# Editing a minibinder against a Caldicellulosiruptor cofactor biosynthesis protein

The target is a dinitrogenase iron-molybdenum cofactor biosynthesis protein from Caldicellulosiruptor.

Target sequence: MKIAVMLIGDKISPHFGGSEKVCVYTIEDGAIVAKEYFNMPEHRAGLFAKFIKEKGADVVIAGSIGERARYIFDNLGIKYFIGVLGNPDEAVEKLLKGQLKSNEALANEIHEHEEELHHHLHEHSHRHRHIS

Starting binder, 69 residues: SLEEQYEEIFFIVARSFGAARELGNDEIMDRLFDLLSASERGADPAPILRSLRAIARELARLQIEAALQ

In silico complex, binder last:
Amino acid sequence: MKIAVMLIGDKISPHFGGSEKVCVYTIEDGAIVAKEYFNMPEHRAGLFAKFIKEKGADVVIAGSIGERARYIFDNLGIKYFIGVLGNPDEAVEKLLKGQLKSNEALANEIHEHEEELHHHLHEHSHRHRHIS
Amino acid sequence: SLEEQYEEIFFIVARSFGAARELGNDEIMDRLFDLLSASERGADPAPILRSLRAIARELARLQIEAALQ
């Protein structure tokens, strides 16, 4: 089994699509046997999903995952935990004990913050171009 | 509308991932990811939709063949 934990710095990324790196944990007999770090490609949902699929991940962990990415993962048969923040090793250990749970309320909060930022940047850029 | 065509591309690609996964067809899987990436970059949706319709026909044929085994 392989578990992908999306990272920004040394911590679980709040946003799947904004992740800098991924740590892929290989699990054998209920134990972590390998940890591999990869830089994420260009920030496109399709490229991110392809990259995760190619690394052989069965599970993805992040603070939030957008609806489009979740729909792709559902169709790819990749499971995910959302509303998870903090230390990536601790999250994987909880998962292996059957104790990791998605926090959907927190994930929605994180997602709404991301949506607000994109809205602001889009409105600013749009106004500039129309003035021209 | 152009926006409706990009939405259509997304949903056809995503559903086709499910069929390609069930068949274990990595070649079709790669083609689907390439078309999704092109769509995300704003490429012309018309040829993408034509390619997706062809892939959907191929997947349907392969699913029937798998069911007869």

The target's site spans two helical stretches and their adjoining loops. Tyr71, Ile72 and Leu76 offer hydrophobic surface, Gly46 offers backbone, and Arg44, Lys50, Lys53 and Arg68 add positive charge.

Nothing here is measured: structures and outcomes alike are computed predictions. Each design is built on, and compared with, the best so far, called the template. Edits always belong to the binder.

## F17Q and R21Q

Q: Do F17Q and R21Q help or hurt?

A: They are predicted to hurt badly. In the template's first helix, Phe17 rests against target Ile72 and Leu76, while Arg21 hydrogen-bonds to the backbone of target Asn75 and Leu76. The design has no reliable pose, perhaps because two glutamines cover this patch poorly.

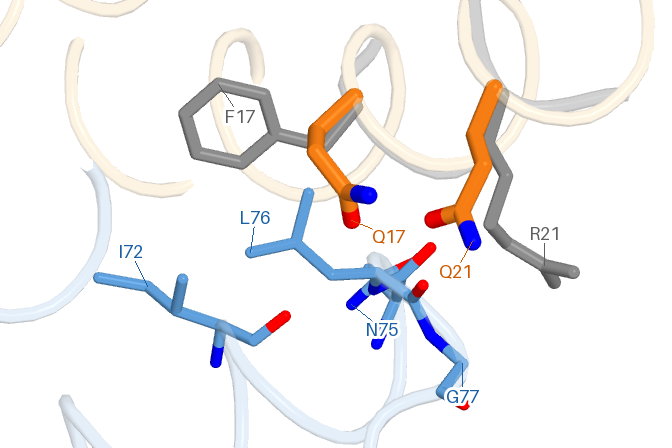
F17Q and R21Q on the template's pose near target Ile72, Asn75, Leu76 and Gly77, with old side chains gray, new ones orange and target residues blue. The close-ups each come from a single predicted structure, whose polar contacts are dashed; some don't hold up in repeat predictions, and the text doesn't count them.

## F17M and A56G

Q: Would F17M with A56G bind more weakly than the template, or more strongly?

A: More strongly, by prediction, and this becomes the template. Flexible, hydrophobic Met17 keeps target Leu76 but releases Ile72; binder position 56, in the third helix, makes no lasting contact either way. Binder Met29 and Glu40 gain packing while Asp34 loses its salt bridge, so the contacts offer no clear explanation.

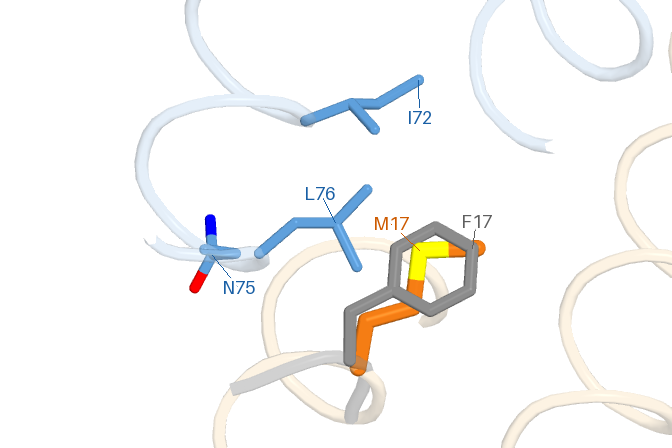
F17M beside target Ile72, Asn75 and Leu76.

## E7N and E40M

Q: Were the binder to carry E7N and E40M, how would it fare?

A: Likely far worse than the template. Binder Asn7 hydrogen-bonds to target Arg68, which Glu7 only grazes. In the binder's second helix, however, Met40 keeps target Ala45 but loses Arg44 and the hydrogen bond to Gly46's backbone, plausibly the greater cost.

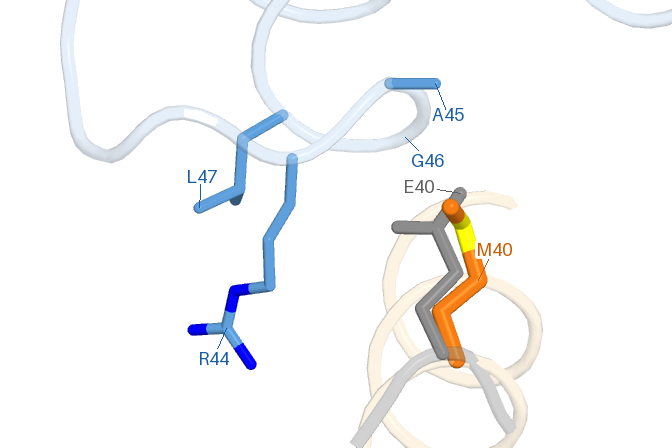
E40M beside target Arg44, Ala45, Gly46 and Leu47.

## F10Y and E40H

Q: Up, down or flat: where do F10Y and E40H send binding?

A: Sharply down in the prediction, with no dependable pose. The template's Phe10 nestles against target Arg68, Tyr71 and Ile72. An added hydroxyl may fit poorly there, or histidine may fail to replace Glu40's bond to the target backbone.

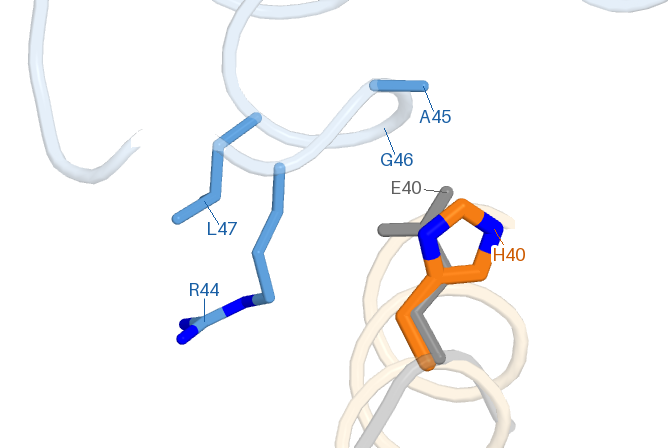
E40H on the template's pose, near target Arg44, Ala45 and Gly46.

## F10I and R21P

Q: Can we check whether F10I and R21P give the target a stronger partner?

A: The prediction is a much weaker one, whose placement is uncertain. Isoleucine lacks the broad ring of binder Phe10, and proline probably distorts the helix where Arg21 meets target Leu76 and Gly77.

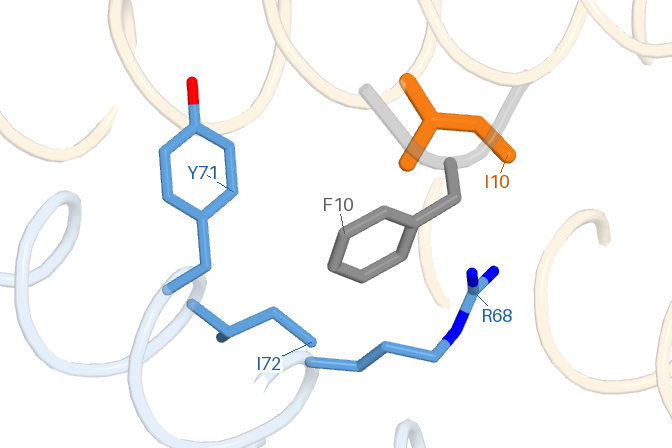
F10I on the template's pose, near target Arg68, Tyr71 and Ile72.

## R21N and I64R

Q: Do R21N and I64R help or hurt?

A: They are predicted to help, and both join the template. Binder Arg21 by now only leans on target Leu76 and Gly77; Asn21's short amide hydrogen-bonds to target Lys53 and Leu76's backbone. That may outweigh packing lost by binder Met17 and Phe33. Binder position 64 has no stable target contact before or after, but could still contribute.

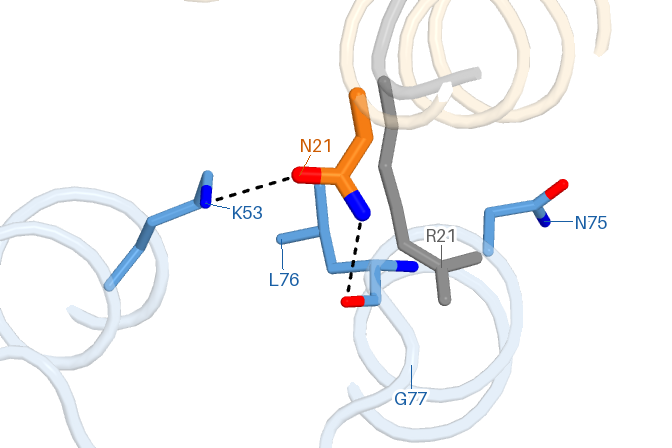
R21N beside target Lys53, Asn75, Leu76 and Gly77.

## F10E and R15M

Q: Would F10E with R15M bind more weakly or more strongly?

A: Far more weakly, by prediction, and no trustworthy pose emerges. Binder Arg15 only brushes target Tyr71 and Asn75, so the likelier problem is a charge replacing the packed ring of binder Phe10.

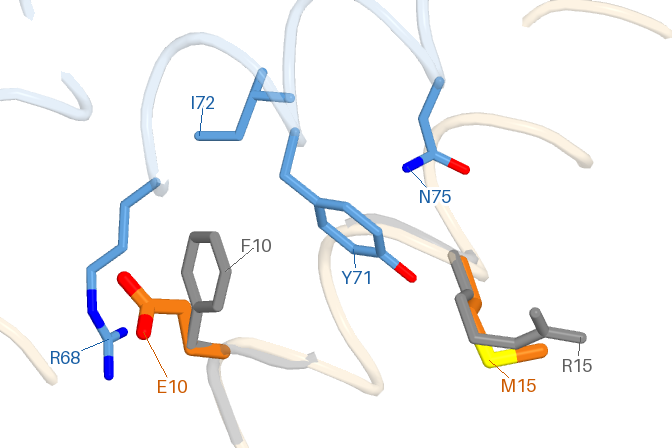
F10E and R15M on the template's pose, near target Arg68, Tyr71, Ile72 and Asn75.

## L36S and E40Y

Q: How would a binder carrying L36S and E40Y fare?

A: Likely much worse, with its position unresolved. Serine removes binder Leu36's light hydrophobic touch on target Gly46 and Ile72. Tyrosine may be too bulky where binder Glu40 reaches the target backbone.

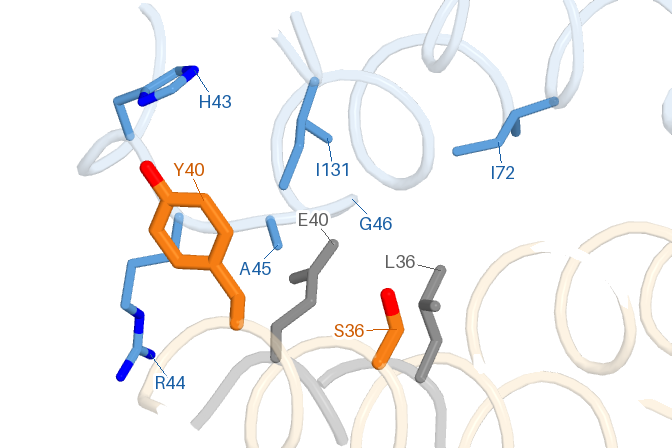
E40Y and L36S with target Arg44, Ala45, Gly46 and Ile72.

## R15S and N21T

Q: Up, down or flat for R15S with N21T?

A: Predicted binding goes far down, without a convincing pose. Binder Arg15 has little contact to lose. Threonine, shorter and branched, may miss the hydrogen bonds that binder Asn21 makes with target Lys53 and Leu76.

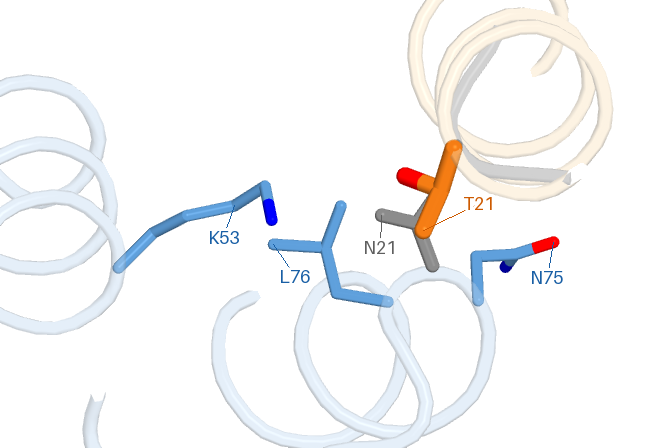
N21T on the template's pose, near target Lys53, Asn75 and Leu76.

## M29W and E40T

Q: Do M29W and E40T give the target a stronger partner?

A: No, a far weaker one is predicted, and it cannot be placed reliably. Tryptophan may crowd target Lys53 and Leu76, where binder Met29 fits, while Thr40 is probably too short to reach target Gly46.

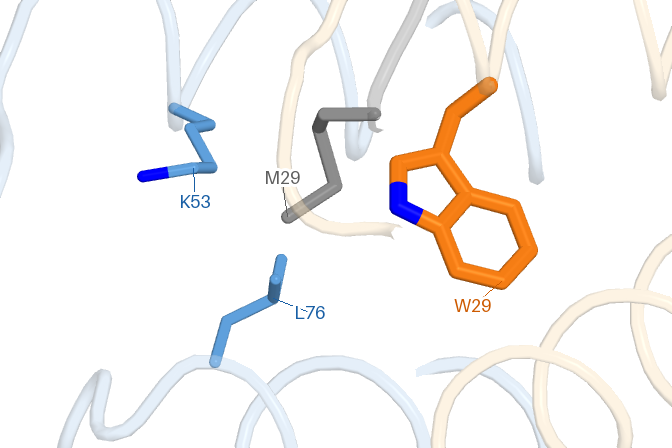
M29W on the template's pose, near target Lys53 and Leu76.

## F10D and F33M

Q: Do F10D and F33M help or hurt?

A: They hurt greatly in the prediction, leaving the pose in doubt. The binder gives up two rings: Phe10 against target Arg68, Tyr71 and Ile72, and Phe33 against target Ala49 and Lys50. Small, charged aspartate seems the harsher replacement.

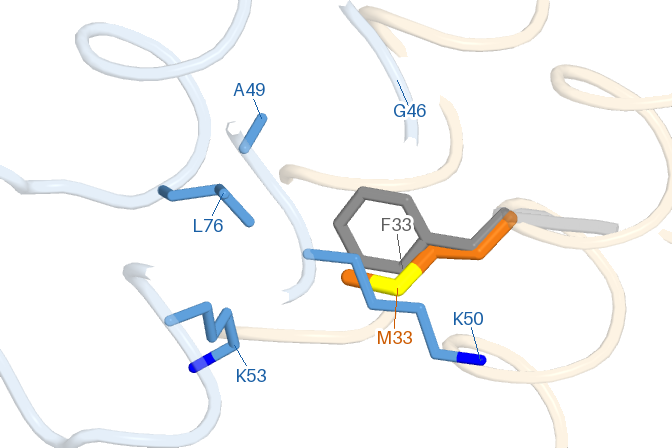
F33M on the template's pose, near target Ala49, Lys50, Lys53 and Leu76.

## A14S and R41K

Q: Would A14S with R41K bind more weakly or more strongly?

A: More weakly, by prediction. Binder Ser14 still meets target Tyr71, though a hydroxyl may suit that ring less than alanine's methyl does. Binder Lys41 gains packing against target Arg44 but, like Arg41, puts two positive charges close together.

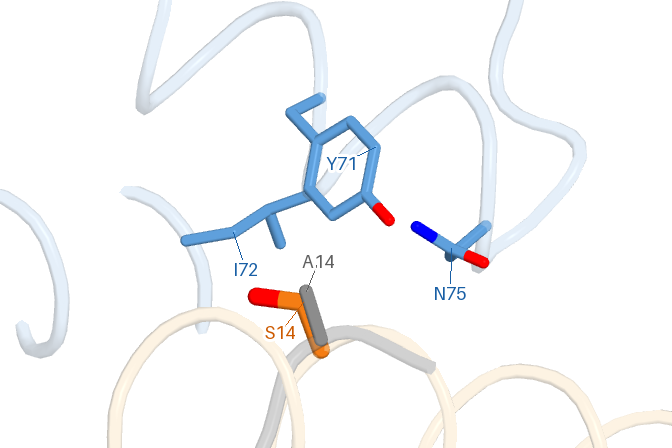
A14S beside target Tyr71, Ile72 and Asn75.

## F11Y and L36M

Q: Were the binder to carry F11Y and L36M, how would it compare?

A: Likely worse than the template. Binder Tyr11 lies against target Tyr71 as Phe11 does, and Met36 packs against target Ile72, which Leu36 only skims. These contacts do not explain the decline.

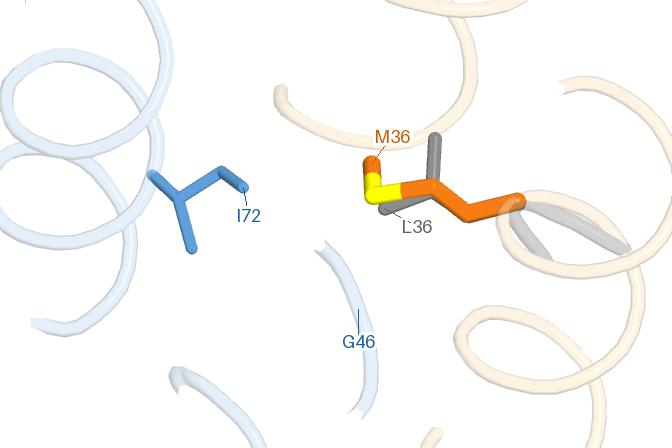
L36M near target Gly46 and Ile72, with the template laid onto the new pose.

## R15L and E40L

Q: Up, down or flat with R15L and E40L?

A: Steeply down, as computed, with no settled pose. Binder Arg15 is peripheral, whereas Glu40 hydrogen-bonds to target Gly46, which a leucine side chain cannot do. That loss is the more plausible cause.

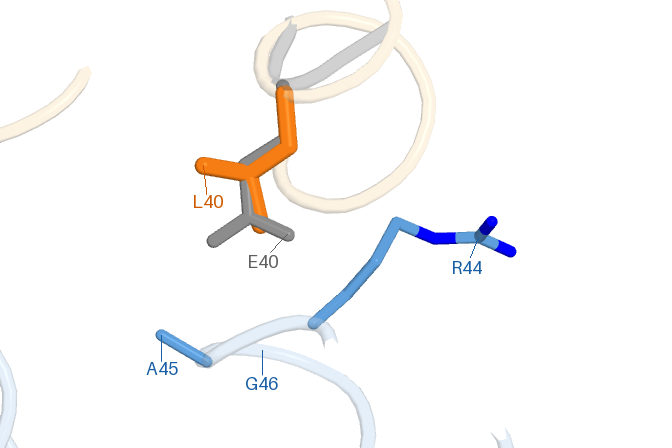
E40L on the template's pose, near target Arg44, Ala45 and Gly46.

## F10M and D34A

Q: Can F10M and D34A give the target a stronger partner?

A: No, a weaker one is expected. Binder Met10 retains target Arg68 and Ile72 but loses Tyr71, suggesting that it only partly replaces the ring. Binder Ala34 also gives up Asp34's faint contact with target Lys50.

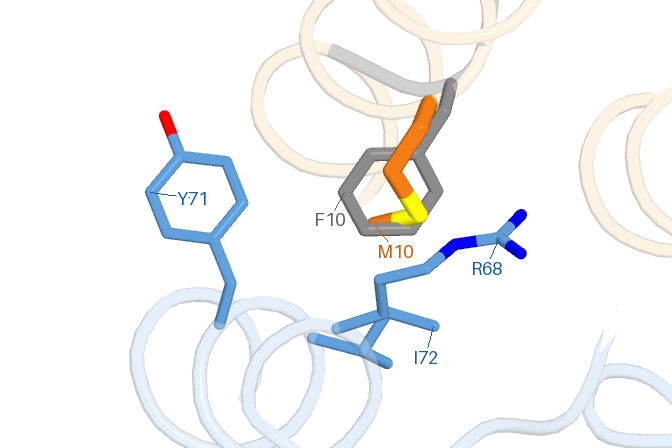
F10M beside target Arg68, Tyr71 and Ile72.

## M29I and S37I

Q: Do M29I and S37I help or hurt?

A: They help predicted binding, and both enter the template. Binder Ser37 hardly reaches target Arg44, whereas Ile37 covers target Gly46 and Leu47, plausibly extending the hydrophobic interface. Binder Ile29 keeps target Leu76 but leaves Lys53, which trades its hydrogen bond with binder Asn21 for a salt bridge with binder Asp26. Either edit could drive the gain.

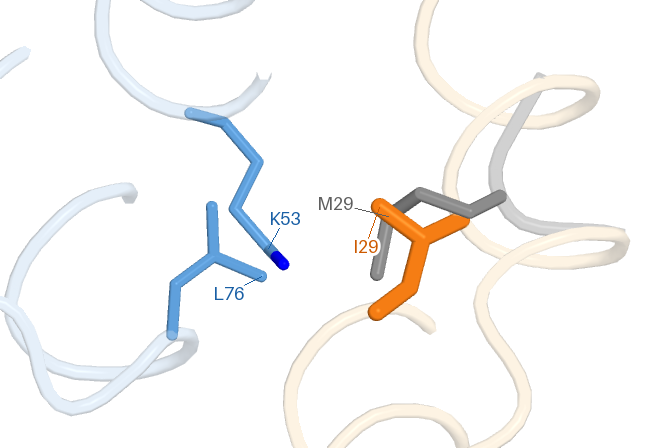
M29I beside target Lys53 and Leu76.

## F10T and I29D

Q: Would F10T with I29D bind more weakly or more strongly?

A: Much more weakly, by prediction, and the pose is unreliable. Threonine probably cannot fill binder Phe10's space, and Asp29 would put a charge where Ile29 covers target Leu76.

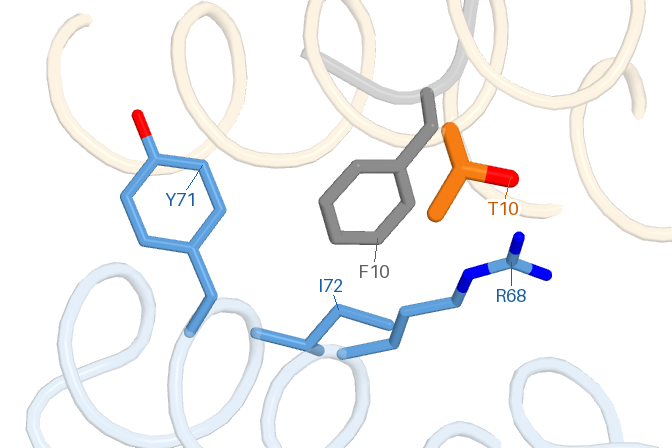
F10T with target Arg68, Tyr71 and Ile72.

## M17D and D26E

Q: How would the binder fare with M17D and D26E?

A: Likely far worse, with no clear placement. Aspartate replaces binder Met17's hydrophobic contact on target Leu76 with a charge. Binder Glu26 stays negative, though its extra length might disturb the salt bridge to target Lys53.

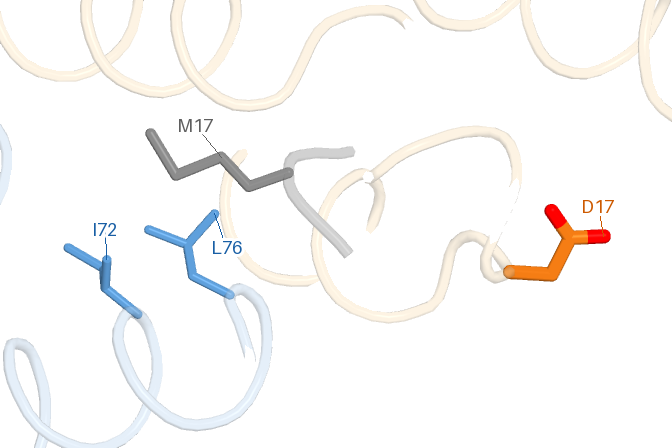
M17D on the template's pose, near target Ile72 and Leu76.

## What this target wants from a binder

The best design carries F17M, R21N, M29I, S37I, A56G and I64R. It is predicted to bind far better than the start, with a confidently modelled interface.

Its sequence: SLEEQYEEIFFIVARSMGAANELGNDEIIDRLFDLLIASERGADPAPILRSLRAIGRELARLQREAALQ

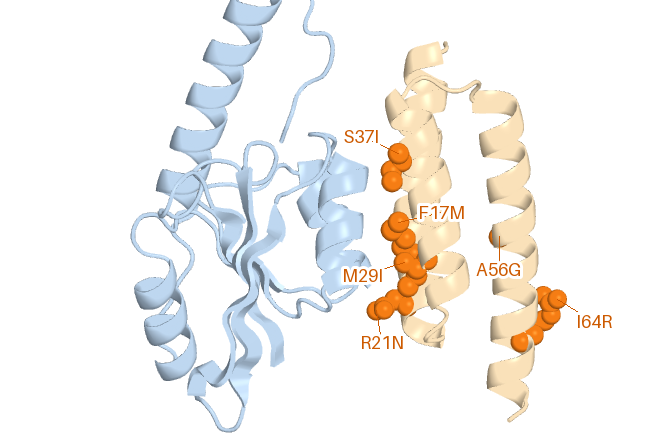
The whole final complex, with the target pale blue, the binder pale orange and side chains that differ from the start as orange spheres.

On the binder's first helix, the predictions favor Phe10 against target Arg68, Tyr71 and Ile72, with Phe11 and small Ala14 also meeting Tyr71. Around target Leu76, they favor the binder's hydrophobic Met17, Ile29 and Phe33, plus Asn21 bonding to the backbone.

Along the binder's second helix, they favor Leu36 and Ile37 over target Gly46, with Glu40 hydrogen-bonding to that glycine's backbone. Acidic binder Asp26 and Asp34 pair with target Lys53 and Lys50.

The predictions disfavor designs that replace binder Phe10 or Glu40, put charge at 17 or 29, or put glutamine, proline or threonine at 21. Because every design combines two edits, each of these single-position preferences remains an inference.